User: The target is the flagellar protein FliT from Moritella, or possibly one domain of it, and the binder is an antibody Fv.

Target sequence: MIDLKAALMVDITALSEQAQVALLTEDFDNCDILLQQRQEFIEQLVNLTSPLAADTVAYLTQIITDDTGEINKLTTAKSALESQQMTTKRHAKSIDRYLAIKQF

Starting antibody: VH: QVQLVQSGAEVKKPGASVKVSCKASGYQFTRYYIHWVRQAPGQGLEWMGYIRPLIGEAKYHQNFKDRVTMTRDTSISTAYMELSRLRSDDTAVYYCARADKGLALLTGFGYWGQGTTVTVSS VL: DIVMSQSPSSLSASVGDRVTITCKSSQSLYYSDLGKNVLAWYQQKPGKSPKLLIYWASTRASGVPDRFSGSGSGTDFTLTISSLQPEDFATYYCQQRYDDYTFGQGTKLEIK

Here is the predicted structure of the unmutated complex.
């Protein structure tokens, strides 16, 4: 007999792990596909007519916590890259001014 | 559109093995289990087992557990069923099948391969 | 194993007739986590793959004509064809999806 809740949790966990690998290897298209599939399975898990048991709530809460942690890491990395890009633009602008002055 | 396309007919001797392929298209291969069902001439449908393409795990009906292996290759969206130590009563049409809707909804097999005839004769 | 028993094994009927095929399981097919009886019906014509007609005992699959309906719960299930058409000549199978996905032995429907 198949335990639908257990089967969905195994697959959701596998999709989370595979999505993280895809993210770390910069395979963003595949990461998006895997996360869309995970979302569909999460919806199936939540839509089961049995009351959501405490273990199901705890499991989903851990998914949210892990996702939030990953989003925070990415947001920090994005902010660092944006700061580097701004610094490079400021250096380029200073170099252009120097070159314009020297022409005189 | 969803399609399951199986490999061609096979003729085998008793004691040999056969490996049937099932190539899936029109959907994300890892979203659904692939089931294998066979039908001996003039007989009914017999469920053999499934493969979970996402994780590579299989479940077999007790009648086939010691002779069947179900695998998949996600890079080419293909499932495989291998039956070993063939006997004359393994002569059948072998189908792959997929559920109609979400894998955990237990809806029924909405999509079927065209079938692969395996004939076991001496 | 859940044993699925179909009745009758075969029948003959005329175009326009109402046809009833029954399927009985050795145990309840009510899956409480889904709130559904996990029973499917298939049609199979000679030389062809099976076609899903009904799932969850009473839900018609997409593209299946209105004349096909399913009913029943627990252990007793019925497929009804309300007005038989010439293209309905086939063998019909029930299948439980509660454990090990076993099929009934089939009911051959012959058109007079």
């Amino acid at each position: 007999m198949i335990d639908l809740k257990a089967a969905l949790m195994v697959d959701i966990t596998a999709l989370s792990e595979q999505a993280q690998v895809a993210l770390l290897t910069e395979d963003f298209d595949n990461c998006d596909i895997l996360l869309q599939q995970r979302q569909e399975f999460i919806e199936q898990l939540v839509n089961l007519t049995s009351p959501l048991a405490a273990d199901t709530v705890a499991y989903l809460t851990q998914i949210i916590t892990d996702d939030t942690g990953e989003i925070n890491k990415l947001t920090t990395a994005k902010s660092a890259l944006e700061s580097q890009q701004m610094t490079t633009k400021r250096h380029a602008k200073s170099i252009d001014r120097y070159l314009a002055i020297k022409q005189f | 559109q969803v399609q399951l396309v199986q490999s061609g007919a096979e003729v085998k001797k008793p004691g040999a093995s056969v490996k049937v392929s099932c190539k899936a298209s029109g959907y994300q291969f890892t979203r659904y289990y692939i089931h294998w069902v066979r039908q001996a001439p003039g007989q009914g449908l017999e469920w053999m087992g499934y493969i979970r393409p996402l994780i590579g795990e299989a479940k077999y009906h007790q009648n086939f557990k010691d002779r069947v292996t179900m695998t998949r290759d996600t890079s080419i969206s293909t499932a495989y069923m291998e039956l070993s130590r063939l006997r004359s009563d393994d002569t059948a049409v072998y189908y792959c099948a997929r559920a109609d809707k979400g894998l955990a909804l237990l809806t029924g097999f909405g999509y079927w391969g065209q079938g692969t005839t395996v004939t076991v004769s001496s | 194993d859940i044993v699925m028993s179909q009745s009758p094994s075969s029948l003959s009927a005329s175009v326009g007739d109402r046809v009833t095929i029954t399927c009985k399981s050795s145990q309840s097919l009510y899956y409480s986590d889904l709130g559904k009886n996990v029973l499917a019906w298939y049609q199979q014509k000679p030389g062809k793959s099976p076609k899903l007609l009904i799932y969850w005992a009473s839900t018609r699959a997409s593209g299946v004509p209105d004349r096909f309906s399913g009913s029943g719960s627990g252990t007793d299930f019925t497929l009804t064809i309300s007005s038989l058409q010439p293209e309905d000549f086939a063998t019909y199978y029930c299948q439980q999806r509660y454990d090990d996905y076993t099929f009934g032995q089939g009911t051959k429907l012959e058109i007079k």

Where is the site?

Expert: It spans the target's N-terminal loop, Met1 to Asp3, and two helical stretches, Leu4 to Gln18 and Ile33 to Leu48. Numbering runs sequentially along each chain, without an antibody scheme. Antibody residues are marked heavy or light, and the rest are the target's. All structures and outcomes here are computed predictions, untested by experiment.

User: What does light Arg97→Met do?

Expert: Light Arg97, in CDR-L3, has no lasting contact with the target. The mutation is predicted to be helpful, and this variant becomes the reference, the best design so far, on which later variants are built and judged. The methionine only grazes Ile2, so a neutral side chain may simply suit these hydrophobic surroundings better.

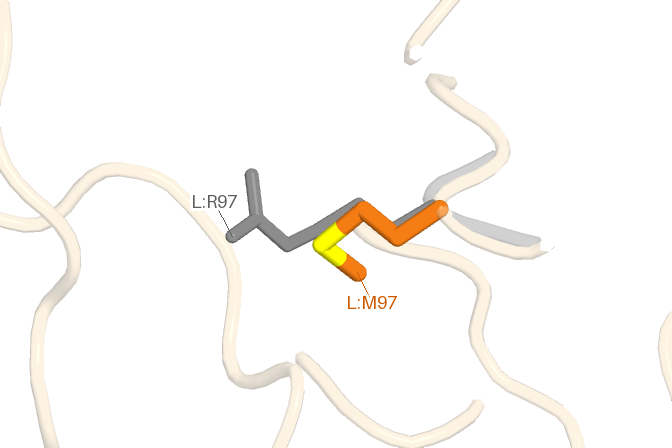
Light Arg97→Met, with the old side chain gray and the new one orange; target residues, blue in close-ups, are too distant to appear here. Only one of the repeated predictions is pictured each time, with dashes for its possible hydrogen bonds; some don't hold up in repeat predictions, and the text doesn't count them.

User: What about heavy Tyr33→Arg with light Tyr31→Val?

Expert: Heavy Tyr33, in CDR-H1, brushes Ala7 and Asp11. Light Tyr31, in CDR-L1, lies against Ile2 and Leu4 and hydrogen-bonds to their backbone. Predicted binding is greatly reduced, with no reliable pose. Valine cannot make those side-chain hydrogen bonds, but either mutation could be responsible.

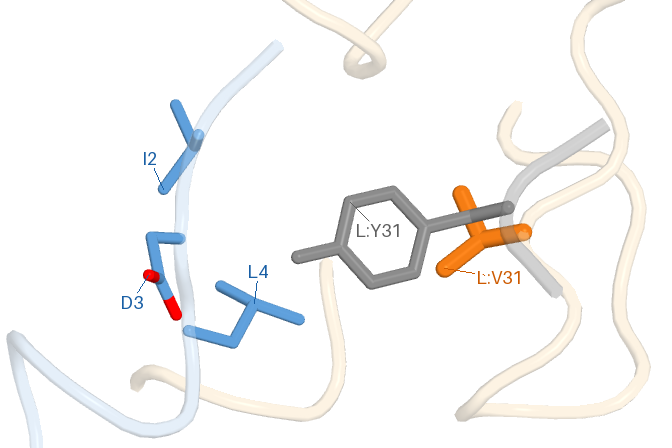
Light Tyr31→Val beside target Ile2, Asp3 and Leu4.

User: And heavy Leu54→His?

Expert: This CDR-H2 leucine rests on Asp11 and Leu15. The modelled interaction gets much weaker, and the antibody's placement becomes uncertain. A polar ring probably fits poorly where leucine meets the hydrophobic Leu15.

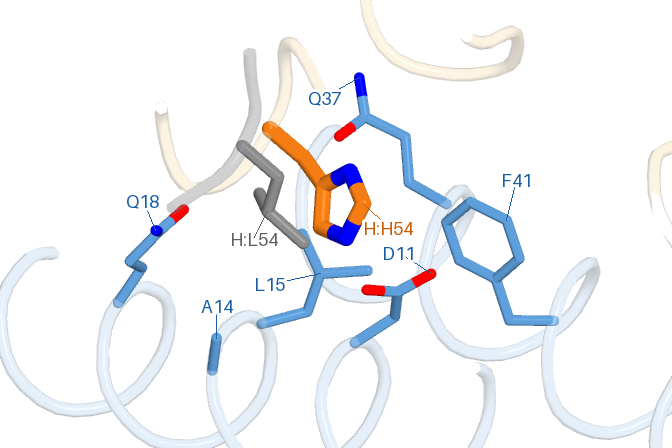
Heavy Leu54→His among target Asp11, Ala14, Leu15 and Gln18.

User: How does heavy Arg31→Leu with light Leu34→Phe fare?

Expert: Heavy Arg31, in CDR-H1, lies along Gln37 and forms a salt bridge with Glu40. Light Leu34, in CDR-L1, touches Leu4 and Leu48. The pair is predicted to be very harmful, leaving no trustworthy structure. Lost charge pairing or crowding by the larger ring could contribute.

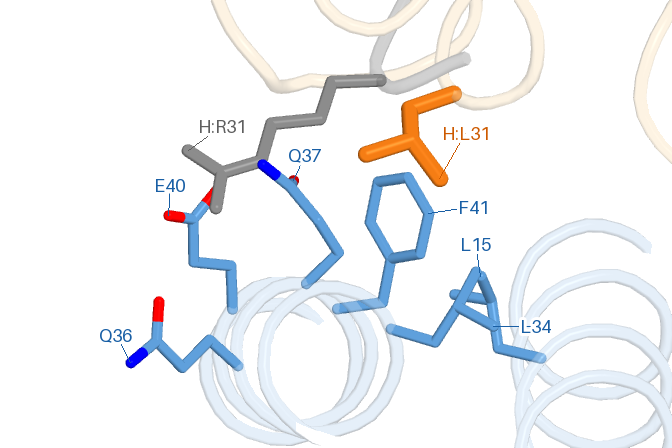
Heavy Arg31→Leu near target Gln37, Glu40 and Phe41.

User: What happens with light Tyr31→Ser?

Expert: The tyrosine holds Ile2 and Leu4 through packing and hydrogen bonds to their backbone. Predicted binding is reduced. Serine barely reaches Met1. Heavy Tyr50 gains contact with Ile2, but light Tyr98 loses its backbone bond to that residue, light Tyr101 its packing there, and light Leu34 its contact with Leu48. Serine seems too short to hold the target's N-terminus in place.

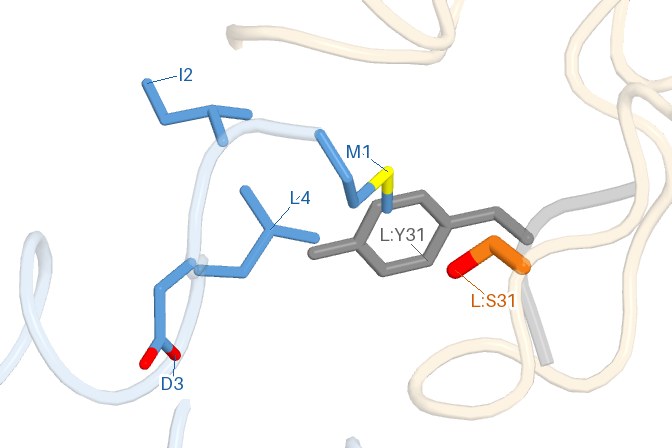
Light Tyr31→Ser with target Met1 through Leu4.

User: And heavy Leu54→His together with heavy Ala104→Val?

Expert: The leucine contacts Asp11 and Leu15. The alanine, in CDR-H3, sits against Gln44 and Leu48, its backbone hydrogen-bonded to Gln44. The modelled interaction becomes far weaker, without a dependable pose. The histidine alone has a similar effect, so valine's part is unknown.

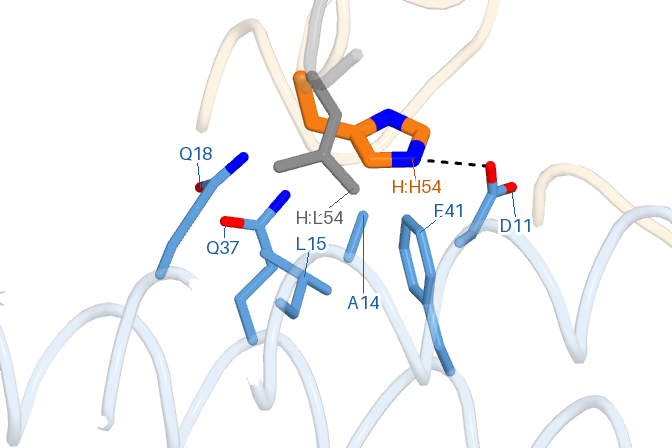
Heavy Leu54→His near target Asp11, Leu15 and Gln18.

User: What about heavy Arg31→His with heavy Leu106→Glu?

Expert: The arginine meets Gln37 and Glu40, while the leucine, in CDR-H3, covers Leu4. Predicted binding is sharply reduced, and no clear arrangement emerges. A carboxylate against Leu4 is plausibly costly, though its effect cannot be separated from the histidine's.

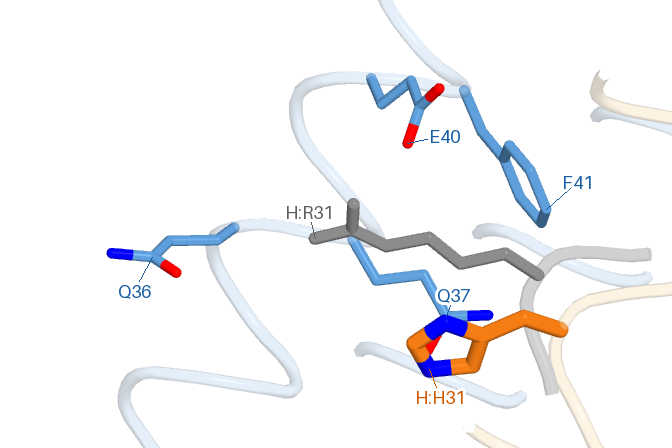
Heavy Arg31→His beside target Gln37, Glu40 and Phe41.

User: How about heavy Arg31→Thr with light Tyr31→Lys?

Expert: The arginine pairs with Glu40 and touches Gln37, and the tyrosine grips Ile2 and Leu4. Together the mutations are predicted to be harmless, and the reference stays. Threonine settles against Phe41, and the backbone of heavy Leu103 gains a hydrogen bond to Gln44. Lysine keeps the packing on Ile2 and Leu4 and the bond to Ile2's backbone, so its long chain and polar tip apparently stand in for tyrosine. The Glu40 salt bridge looks dispensable, at least in this combination.

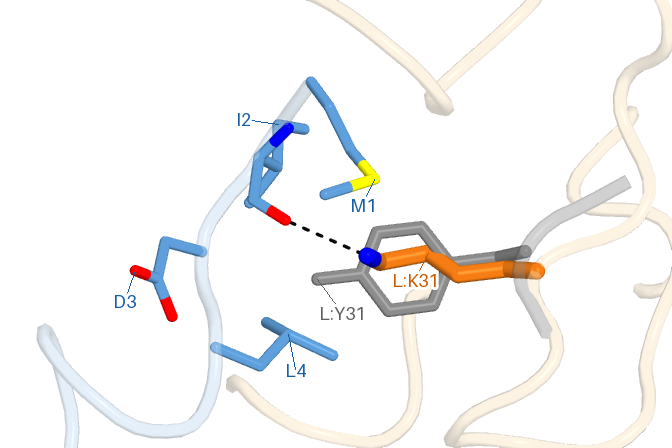
Light Tyr31→Lys with target Met1 through Leu4.

User: What does light Tyr98→Phe do?

Expert: This CDR-L3 tyrosine leans on Met1 and shares a backbone-to-backbone hydrogen bond with Ile2. Predicted binding is essentially unchanged, and the mutation is not carried forward. Phenylalanine keeps both contacts, suggesting that the hydroxyl adds little.

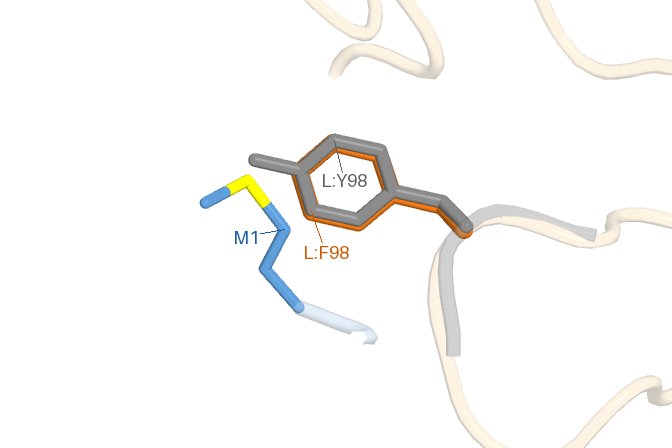
Light Tyr98→Phe beside target Met1.

User: And heavy Arg31→Lys with heavy Leu54→Asp?

Expert: The arginine engages Gln37 and Glu40, the leucine Asp11 and Leu15. This variant is predicted to be very harmful and cannot be placed with confidence. Lysine keeps the positive charge, so suspicion falls more on aspartate, which would put a negative charge near Asp11, but neither is tested alone.

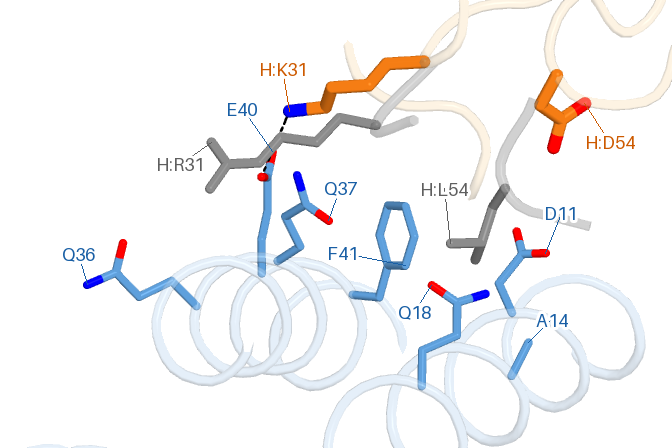
Heavy Arg31→Lys and Leu54→Asp with target Asp11, Gln18, Gln37 and Glu40.

User: What about heavy Tyr33→Phe with light Tyr98→Lys?

Expert: Heavy Tyr33 skims Ala7 and Asp11, and light Tyr98 contacts Met1 and Ile2's backbone. The modelled interaction gets much weaker, with no reliable contacts to inspect. The cause could be the missing hydroxyl near Asp11, a charge replacing the ring on Met1, or both.

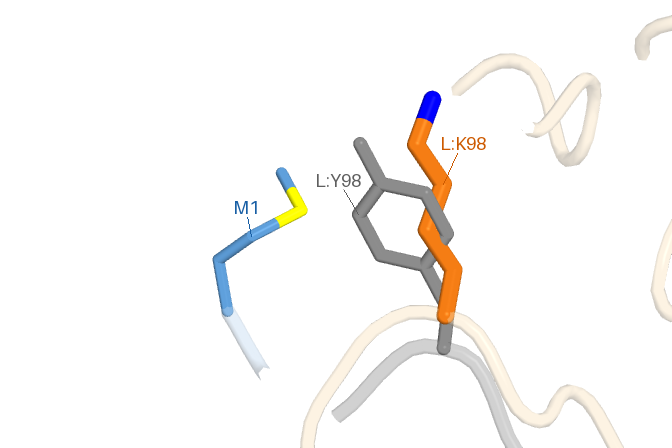
Light Tyr98→Lys next to target Met1.

User: How does heavy Thr30→Gln with light Leu34→Met fare?

Expert: The threonine, in CDR-H1, hydrogen-bonds to Gln37 through both backbone and side chain. The leucine touches Leu4 and Leu48. Predicted binding is greatly reduced, and the pose is uncertain. Both replacements are longer and may fit poorly, but no contacts are available to confirm that.

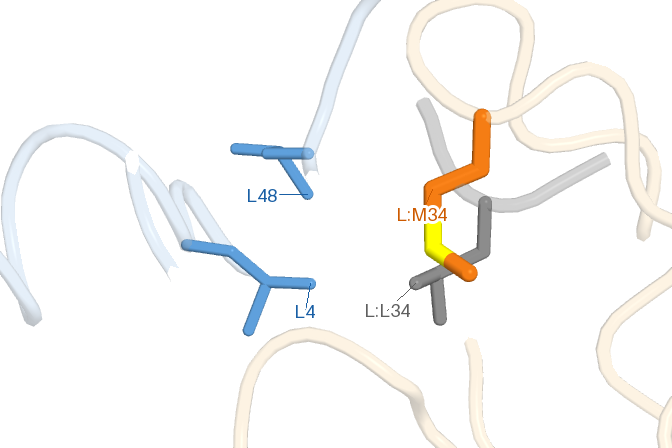
Light Leu34→Met with target Leu4 and Leu48.

User: And light Tyr98→Glu?

Expert: The tyrosine rests on Met1, its backbone bonded to Ile2. The mutation is predicted to be harmful. Glutamate retains both contacts, so they don't explain the result. Hydrophobic Met1 may prefer an aromatic neighbour to a charged one.

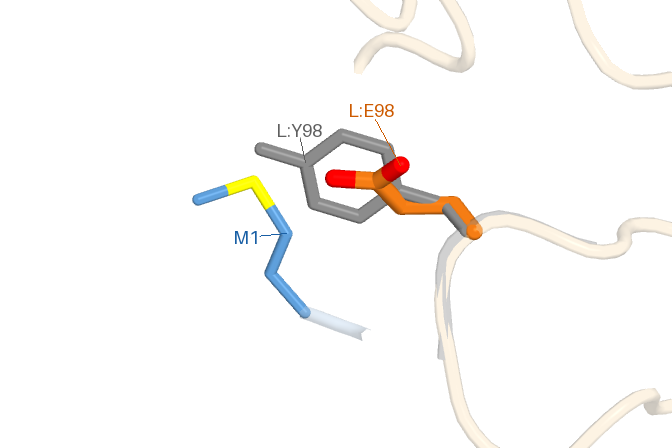
Light Tyr98→Glu beside target Met1.

User: What happens with heavy Ala104→Glu and light Asp99→Met?

Expert: The alanine touches Gln44 and Leu48, with a backbone hydrogen bond to Gln44. The aspartate, in CDR-L3, lies against Met1. Predicted binding is improved, and both mutations enter the reference. Glutamate only brushes Phe41 and Gln44, while methionine keeps the Met1 contact. A hydrophobic partner for Met1 is a plausible reason, though neither mutation can be credited alone.

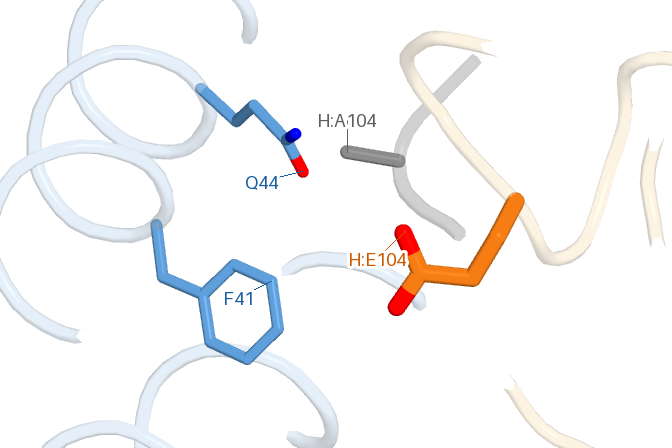
Heavy Ala104→Glu near target Phe41 and Gln44, with the old antibody laid onto the new pose.

User: What about heavy Glu104→Asn?

Expert: That glutamate makes only glancing contact with Phe41 and Gln44. The modelled interaction gets stronger, making this variant the reference. Asparagine merely grazes Phe41, but contacts shift elsewhere. Heavy Tyr33 now packs against and hydrogen-bonds to Asp11, and heavy Arg52 reaches Val10. Meanwhile heavy Thr30 loses its backbone bond to Gln37, heavy Leu54 leaves Asp11, and light Leu34 leaves Leu4. A shorter, neutral side chain may let the antibody settle more favorably.

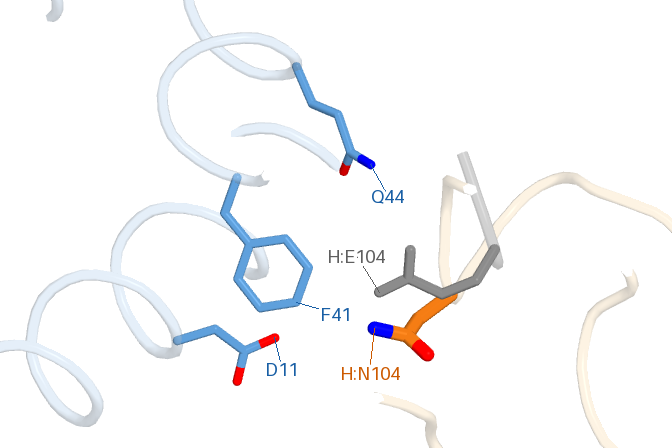
Heavy Glu104→Asn with target Asp11, Phe41 and Gln44.

User: And heavy Leu103→Gly?

Expert: This CDR-H3 leucine presses on Leu4 and Gln44. Predicted binding is reduced, so the reference stands. Glycine makes no steady contact. Heavy Tyr33 lets go of Asp11 and heavy Arg52 of Val10, although heavy Thr30 regains its backbone bond to Gln37, heavy Leu54 returns to Asp11, and heavy Leu105 meets Gln44. Lost packing and a more flexible loop are likely reasons.

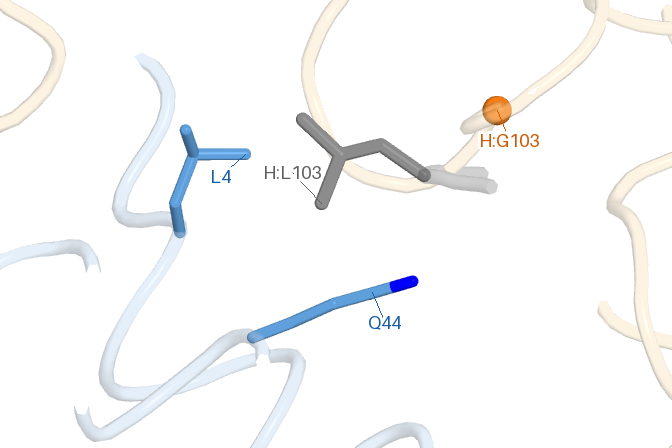
Heavy Leu103→Gly near target Leu4 and Gln44.

User: Which design ranks highest overall?

Expert: The one carrying light Arg97→Met, light Asp99→Met and heavy Ala104→Asn. Its predicted binding is greatly improved over the start, and its interface is modelled with confidence.

Its sequence: VH: QVQLVQSGAEVKKPGASVKVSCKASGYQFTRYYIHWVRQAPGQGLEWMGYIRPLIGEAKYHQNFKDRVTMTRDTSISTAYMELSRLRSDDTAVYYCARADKGLNLLTGFGYWGQGTTVTVSS VL: DIVMSQSPSSLSASVGDRVTITCKSSQSLYYSDLGKNVLAWYQQKPGKSPKLLIYWASTRASGVPDRFSGSGSGTDFTLTISSLQPEDFATYYCQQMYMDYTFGQGTKLEIK

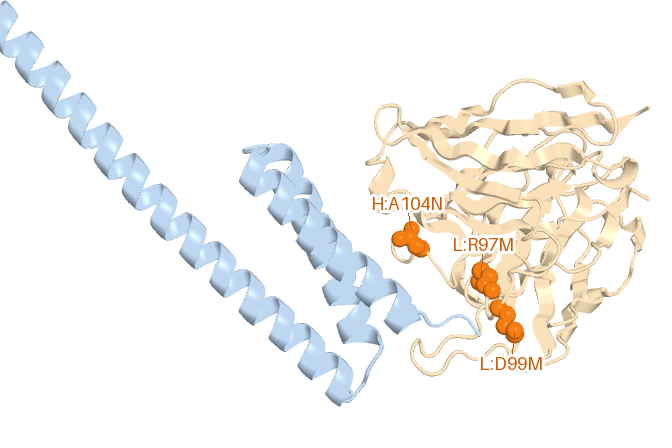
The whole final complex, with the target pale blue, the antibody pale orange and side chains that differ from the start as orange spheres.

User: What does this target want from a binder?

Expert: The predictions favor hydrophobic cover for Met1, Ile2 and Leu4, supplied by light Tyr98, Met99 and Tyr101 and heavy Leu103, Leu105 and Leu106. Light position 98 does best with an aromatic ring. Light position 31 suits a long side chain that both packs and hydrogen-bonds to the target's backbone: tyrosine or, in one paired variant, lysine.

Along the helices, they favor leucine at heavy 54 against Ala14, Leu15 and Gln18, and asparagine over glutamate at heavy 104. The best design meets Asp11 with a hydrogen bond from heavy Tyr33 and a salt bridge from heavy Arg52, and Leu48 with light Leu34. Heavy Arg31 pairs with Glu40 but appears replaceable in some settings.

Single mutations argue against histidine at heavy 54, glycine at heavy 103, serine at light 31 and glutamate at light 98. Acidic residues at heavy 54 or 106 and replacements for light Leu34 also look unfavorable, though that evidence comes only from paired mutations.